# Editing a nanobody against a DUF3347 domain-containing protein

The target was a DUF3347 domain-containing protein from Sphingobacterium.

Target sequence: MTLAACNNSKPNHTHAAHTAKEDEETSAATHETKADTAGVADTASKAEVTETAANTKADAPVAKDRSLDEVYSAYFELKDALARDNGQVAQQAAKKMQAVVAKIDAAKLETATAAAWKQYQRKLAFDTEHIAGIDENGHQREHFVTLSKNMYALLKVVKPDAPVYYQHCPMYNEGKGAHWLSKQKAIDNPYLGKSMPTCGSTVETIQ

Starting nanobody (both chains are numbered sequentially, without an antibody numbering scheme): DVQLVESGGGLVQPGGSLRLSCAASESSLSKYSIAWYRQGPGEQRELVAVINSKGITAYADSVKGRFTISRDNAKNMVYLLMSNLRPEDTAVYYCNRLFRGPWGQGTQVTVSS

Folding the sequences together gives this model.
């Protein structure tokens, strides 16, 4: 079984991975447009543990919270449907995600999870609603770009119970690239679909 | 917004090579992902190769290792070099912005002994 990734004629690992330049900060909650230096080490003591929530003192271990698992599951079903070019299945997965997002009551969540959920619930609902409203892949994938960005931000704070892979295709979005999340390390691209299913790479493992 | 014209097709024997060209007449290609597609007889059009504005490339599994997409922004051209051609590569080949229309007339490639 041959897995083909997108070729770069010169492997260039300058900080271009997902520095969503001009195009990405039309959304809220993104990093800066310029490659602001990664060399700044003086953020309050770097926790020696790598699983620090953004809103928490760096040294406290973050317990894995499973209260958002239905949101994650619905997202992954949607990603898989787009990878198969199946707009009707993607629409149904988005309707499921829309219902799950609407049902979660922040008042019933642990304190740190509730804070993260309040920050992302409406953003997830927006793109999920638009994907659920149509069965055409092109429009679904446009919203999936932003949905995936917000899911990534949420998963960085409310860690999953098993590894999730943050993956990237440099071709989509007029060459600006686009990201997604997967439960599997193997690349199954939701933007290019069956035309180029192995285009992409994992850029981060969230665990 | 961008009109593209394909050329360079022809008849070639199995194992042979061809270079297809994609030219824009009125607009610069440099900021777009440009893709080659093909459509065989009675088949749906399929994506074959893509090159983004930074020169990163991707290929369908069926052509990987045999086809090379490249761009020359100074000449406003995109090319598809096809090597080790097989009869199943027979198709009309089209270039366009990735996932955009409208389509040009294409250029016929026929691989036959």
């Amino acid at each position: 079984m041959t897995l083909a990734a997108c070729n770069n004629s010169k492997p260039n690992h300058t900080h271009a991975a997902h520095t969503a330049k001009e195009d990405e900060e039309t959304s809220a909650a993104t990093h800066e447009t310029k490659a602001d230096t990664a060399g700044v080490a003086d953020t309050a003591s770097k926790a020696e543990v790598t699983e620090t929530a953004a809103n928490t003192k760096a040294d406290a271990p973050v317990a894995k919270d499973r209260s958002l698992d239905e949101v994650y599951s619905a997202y992954f079903e949607l990603k898989d449907a787009l990878a198969r070019d199946n707009g009707q299945v993607a629409q149904q997965a988005a309707k499921k995600m829309q219902a799950v997002v609407a049902k979660i009551d922040a008042a019933k969540l642990e304190t740190a999870t509730a804070a993260a959920w309040k920050q992302y619930q409406r953003k997830l609902a927006f793109d999920t609603e638009h994907i659920a409203g149509i069965d055409e892949n092109g429009h679904q994938r446009e919203h999936f770009v932003t949905l995936s960005k917000n899911m990534y931000a949420l998963l960085k704070v409310v860690k999953p119970d098993a590894p999730v892979y943050y993956q990237h295709c440099p071709m989509y979005n007029e060459g600006k690239g686009a990201h997604w999340l997967s439960k599997q390390k193997a690349i199954d691209n939701p933007y290019l679909g069956k035309s180029m299913p192995t285009c992409g790479s994992t850029v981060e493992t969230i665990q | 917004d961008v009109q593209l014209v394909e050329s360079g097709g022809g008849l070639v024997q199995p194992g042979g090579s061809l270079r297809l060209s994609c030219a824009a007449s009125e607009s610069s290609l440099s900021k777009y992902s440009i893709a080659w597609y093909r459509q065989g007889p009675g088949e749906q059009r399929e994506l074959v190769a893509v090159i983004n504005s930074k020169g990163i490339t991707a290929y369908a599994d069926s052509v990987k290792g045999r086809f090379t997409i490249s761009r020359d922004n100074a000449k406003n051209m995109v090319y598809l070099l096809m090597s080790n051609l097989r009869p199943e590569d027979t198709a009309v080949y089209y270039c366009n912005r990735l996932f955009r229309g409208p389509w040009g007339q294409g250029t016929q490639v026929t691989v036959s002994s």

All structures and binding changes described here were computer predictions, not laboratory measurements.

## Trial 1: Y32F and L98V

With Y32F in CDR1 and L98V in CDR3, computed binding went down. Y32 had rested against target E174, and L98 against target M171. The edits removed a hydroxyl and shortened a nonpolar side chain, but the variant could not be placed reliably, leaving the cause open.

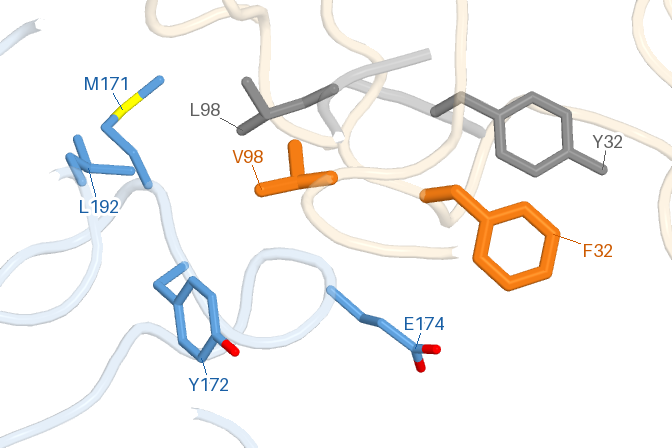
L98V and Y32F with target M171, Y172, E174 and L192; old side chains are gray, new ones orange and target residues blue. The close-ups each come from a single predicted structure, whose polar contacts are dashed; the text goes by what most predictions agree on, which may be fewer bonds.

## Trial 2: Y59L and R97M

The predicted effect of Y59L in CDR2 and R97M in CDR3 was negative. Y59 had only grazed target M196, whereas R97 had formed a salt bridge with target E174. Uncharged methionine cannot replace that bridge, though without a dependable pose neither edit could be singled out.

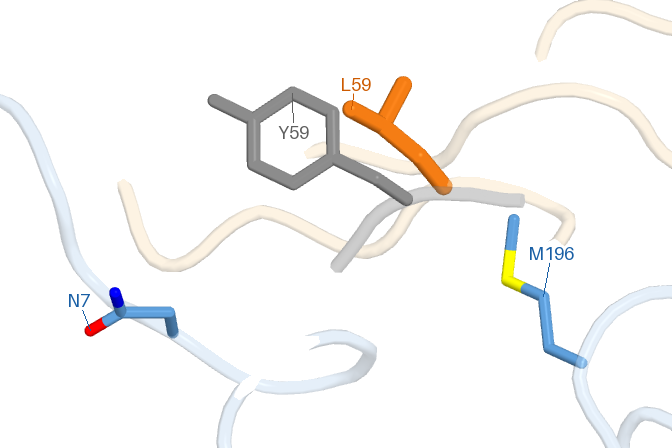
Y59L with target N7 and M196.

## Trial 3: V50W, T57P and F99H

Combining V50W, T57P and F99H gave what was expected to be a much weaker binder. In CDR2, V50 had packed against target M171 and M196, and T57 had made a backbone-to-backbone hydrogen bond with target N7. In CDR3, F99 had lain against target Y172 and L192.

No credible pose emerged. Tryptophan may have crowded the methionines, proline lacks a backbone NH to donate, and histidine is more polar than phenylalanine.

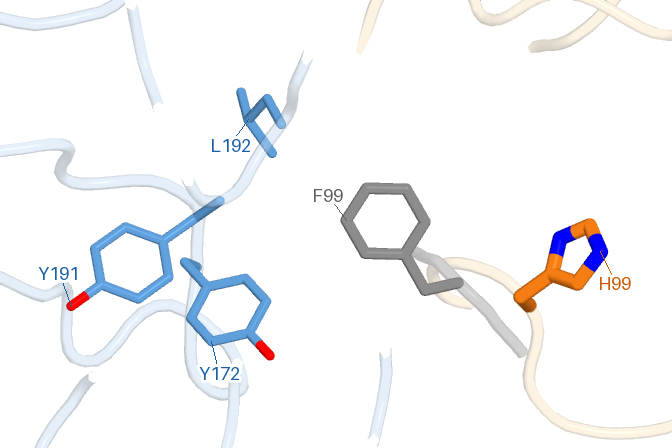
F99H with target Y172, Y191 and L192, the variant laid onto the earlier pose.

## Trial 4: Y32G, V50Y and L98F

Computed binding went down sharply with Y32G, V50Y and L98F. Glycine removed the ring beside target E174, while aromatic rings replaced both aliphatic side chains touching target M171. Crowding around that methionine was plausible, but the modelled complex was too uncertain to show it.

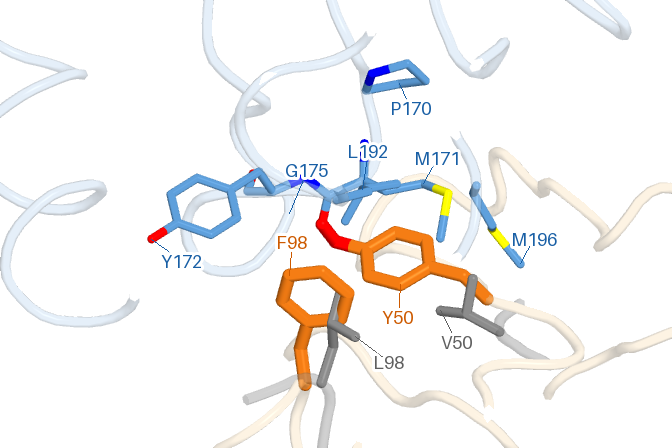
V50Y and L98F with target residues including M171, Y172, L192 and M196.

## Trial 5: Y32N and V50M

Y32N with V50M had a strongly negative predicted effect. Again no reliable pose was found. Methionine kept position 50 nonpolar but lengthened it, so the space by target M171 and M196 may have suited only a compact residue. Losing the Y32 ring could also have contributed.

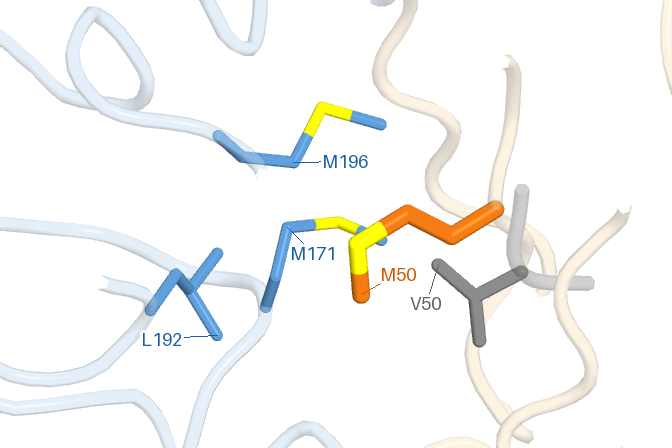
V50M with target M171, L192 and M196.

## Trial 6: N52G and I56V

The CDR2 edits N52G and I56V left computed binding about level, and were not kept. N52 had hydrogen-bonded to the backbone of target P170 and packed against M171; glycine merely brushed M171. In a shifted pose, V56 retained isoleucine's contacts with target N8, P170 and M171 and added C6 and N7.

Binder S33 lost its bond to the target G175 backbone, while binder R100 gained packing against E174. Gains and losses may have cancelled.

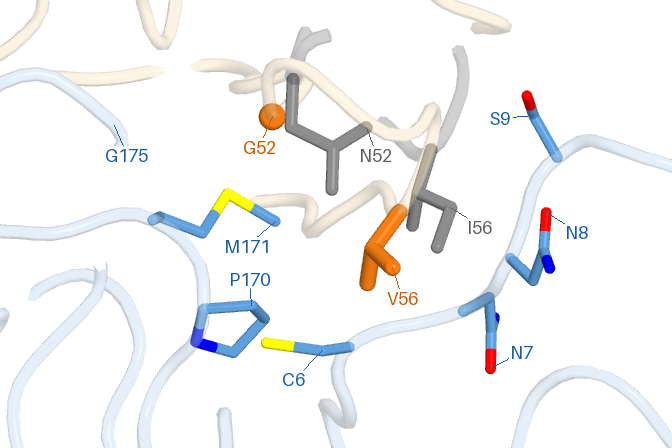
I56V and N52G with target residues including C6, N7, P170 and M171.

## Trial 7: T57R and R100L

T57R and R100L together had an essentially neutral predicted effect, and the parent sequence stayed. R57 gave up the backbone bond to target N7, only skimming C6, N7 and M171. In CDR3, L100 made no lasting contact, and the salt bridges from both R100 and R97 to target E174 disappeared. The contacts did not explain why these losses cost so little.

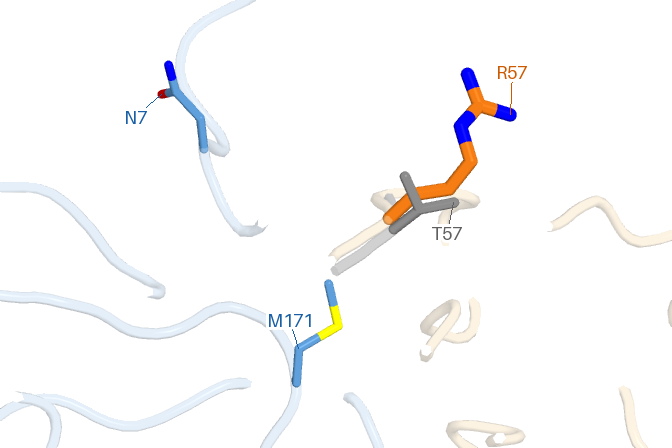
T57R with target N7 and M171.

## Trial 8: S33G and R100L

The variant carrying S33G and R100L was expected to be a far weaker binder. S33, in CDR1, had hydrogen-bonded to the backbone of target M171 and G175, and the variant had no trustworthy pose. Because R100L had been tolerated alongside T57R, suspicion fell on the missing side chain or added flexibility of G33, alone or combined with the lost charge.

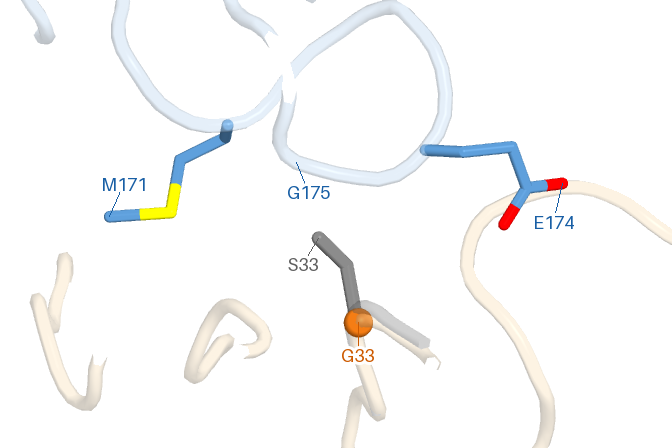
S33G with target M171, E174 and G175, the variant laid onto the earlier pose.

## Trial 9: G55S and R100K

With G55S and R100K, computed binding went up, and this variant became the parent sequence. Lysine preserved the salt bridge to target E174 and also packed against it, perhaps because its flexible chain fitted more closely. Position 55 in CDR2 had no persistent target contact before or after, although serine could have helped by restraining the loop.

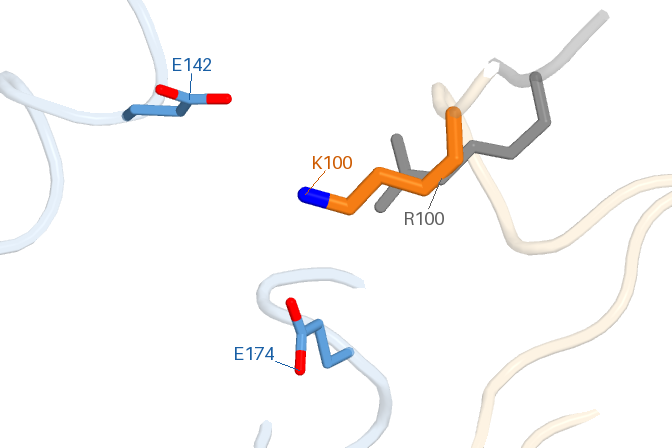
R100K with target E142 and E174.

## Trial 10: S33V, Y59F and G101T

The predicted effect of S33V, Y59F and G101T was positive, and all were carried forward. V33 traded serine's hydrogen bond to the target M171 backbone for light contact with M171, E174 and G175. As the pose shifted, F59 packed against target S9, while CDR3 position 101 still made no steady contact.

Binder N52 lost its bond to target P170, and binder R97 its bridge to E174. The contacts offered no clear reason for the gain, but suggested these polar links were dispensable.

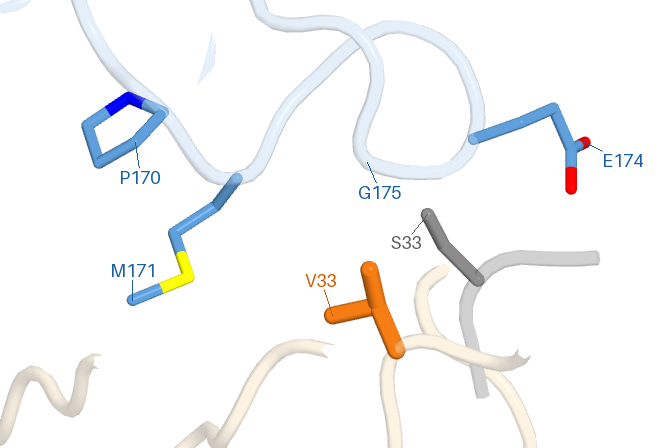
S33V with target P170, M171, E174 and G175.

## Trial 11: T57I, A58F and F99N

T57I, A58F and F99N sent computed binding steeply down. The nanobody adopted a different pose, with position 57 still marginal. In CDR2, A58 had packed against target C6 and C199; F58 met P170, M171 and C199 instead. N99 lost the packing on target Y172 and hardly reached L192. Added bulk at 58 and a lost ring at 99 were both plausible causes.

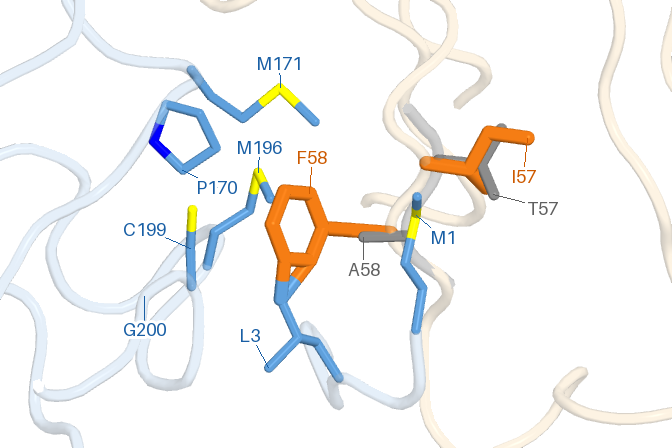
A58F and T57I with target residues including P170, M171 and C199, the old binder laid onto the new pose.

## Trial 12: N52H and L98R

A much weaker binder was expected from N52H and L98R. Both original residues had packed against target M171, and the variant could not be positioned with confidence. A larger ring and a positive charge may have been poor partners for this nonpolar side chain.

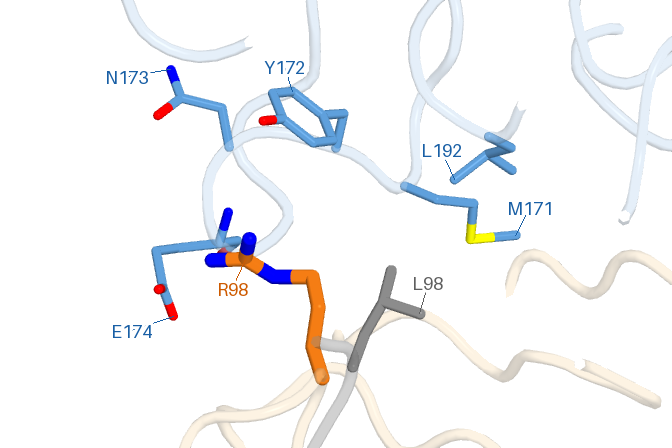
L98R with target residues including M171, Y172 and E174, the variant laid onto the earlier pose.

## Trial 13: S28T and T57F

Computed binding went up with S28T and T57F, giving a new parent sequence. Position 28 in CDR1 had no stable target contact in either form. T57 had by now only glancing contacts, whereas F57 packed against target L3, A4 and A5 and made backbone-to-backbone hydrogen bonds with A4 and C6.

The pose shifted, and binder I56 gained packing on target C6. The ring probably helped settle the target's N-terminal segment against CDR2, although T57F was never tested alone.

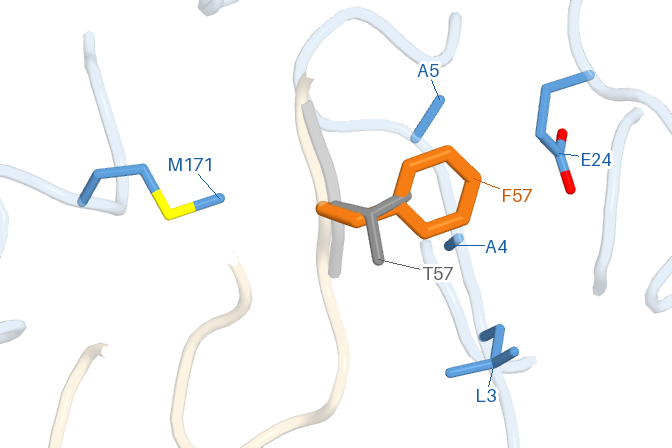
T57F with target residues including L3, A4 and A5, the old binder laid onto the new pose.

## Trial 14: A58Y and F59Y

For A58Y with the reversion F59Y, the predicted effect was heavily negative. Y58 extended alanine's contact with target C199 to P170 and M171, but in a different pose. Position 59 touched target M196 only lightly either way. Since Y59 had been tolerated earlier, and the F58 variant had also changed pose, bulk at 58 was the likelier cause.

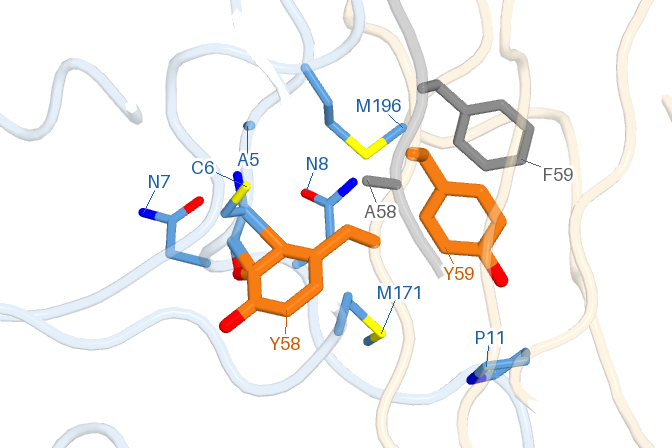
A58Y and F59Y with target residues including C6, M171 and M196.

## Trial 15: S55W and L98Q

S55W and L98Q brought computed binding down substantially. S55, which by this stage shared a backbone hydrogen bond with target A4, gave way to a tryptophan lying against target E22. Q98 exchanged leucine's packing on target M171 for hydrogen bonds to the M171 and N173 backbone and contact with Y172.

In the shifted pose, binder V33 and L47 gained contacts, but I56, A58 and F99 lost their packing on target C6, C199 and Y172, respectively. The new interactions apparently did not compensate.

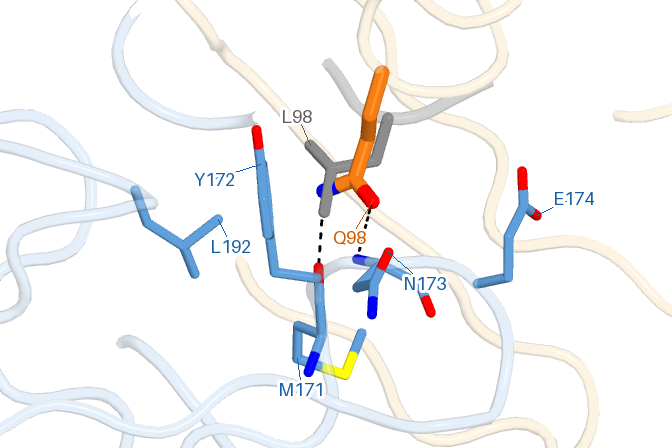
L98Q with target residues including M171, Y172 and N173, the old binder laid onto the new pose.

## The final design

The best design came from trial 13 and carried S28T, S33V, G55S, T57F, Y59F, R100K and G101T. It was expected to be a much stronger binder than the starting nanobody, and its interface was modelled with confidence.

Final sequence: DVQLVESGGGLVQPGGSLRLSCAASESTLSKYVIAWYRQGPGEQRELVAVINSKSIFAFADSVKGRFTISRDNAKNMVYLLMSNLRPEDTAVYYCNRLFKTPWGQGTQVTVSS

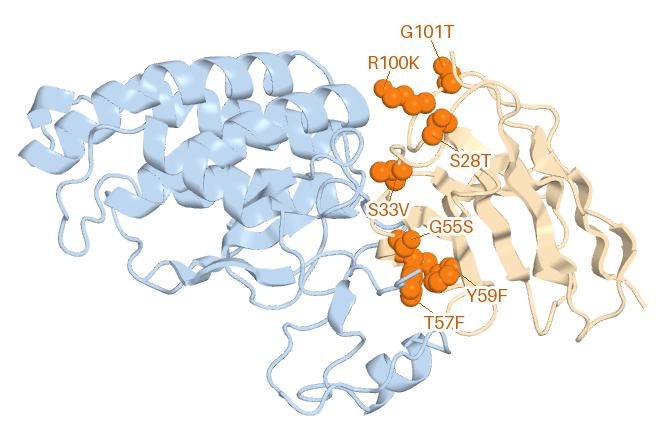
The whole final complex, with the target pale blue, the binder pale orange and side chains that differ from the start as orange spheres.

## What the predictions favored

The predictions favored largely nonpolar packing on the target's loops. Binder V50, N52, I56 and L98 surrounded target M171, while V50 and framework L47 covered M196. Compact valine appeared to suit position 50, leucine 98, and phenylalanine 99, against target Y172 and L192.

Along CDR2, the favored arrangement put F57 against target L3 to A5, used the backbone at 55 and 57 for hydrogen bonds, and kept a small alanine at 58 beside target C199. K100 supplied a positive charge for target E174, although salt bridges there did not appear essential.

Computed binding was lower in every variant that enlarged V50, put a ring at 58, made F99 polar, or replaced L98 or Y32. Those changes, along with glycine at 33, proline at 57, histidine at 52 and tryptophan at 55, looked best avoided, bearing in mind that each was tested only alongside other edits.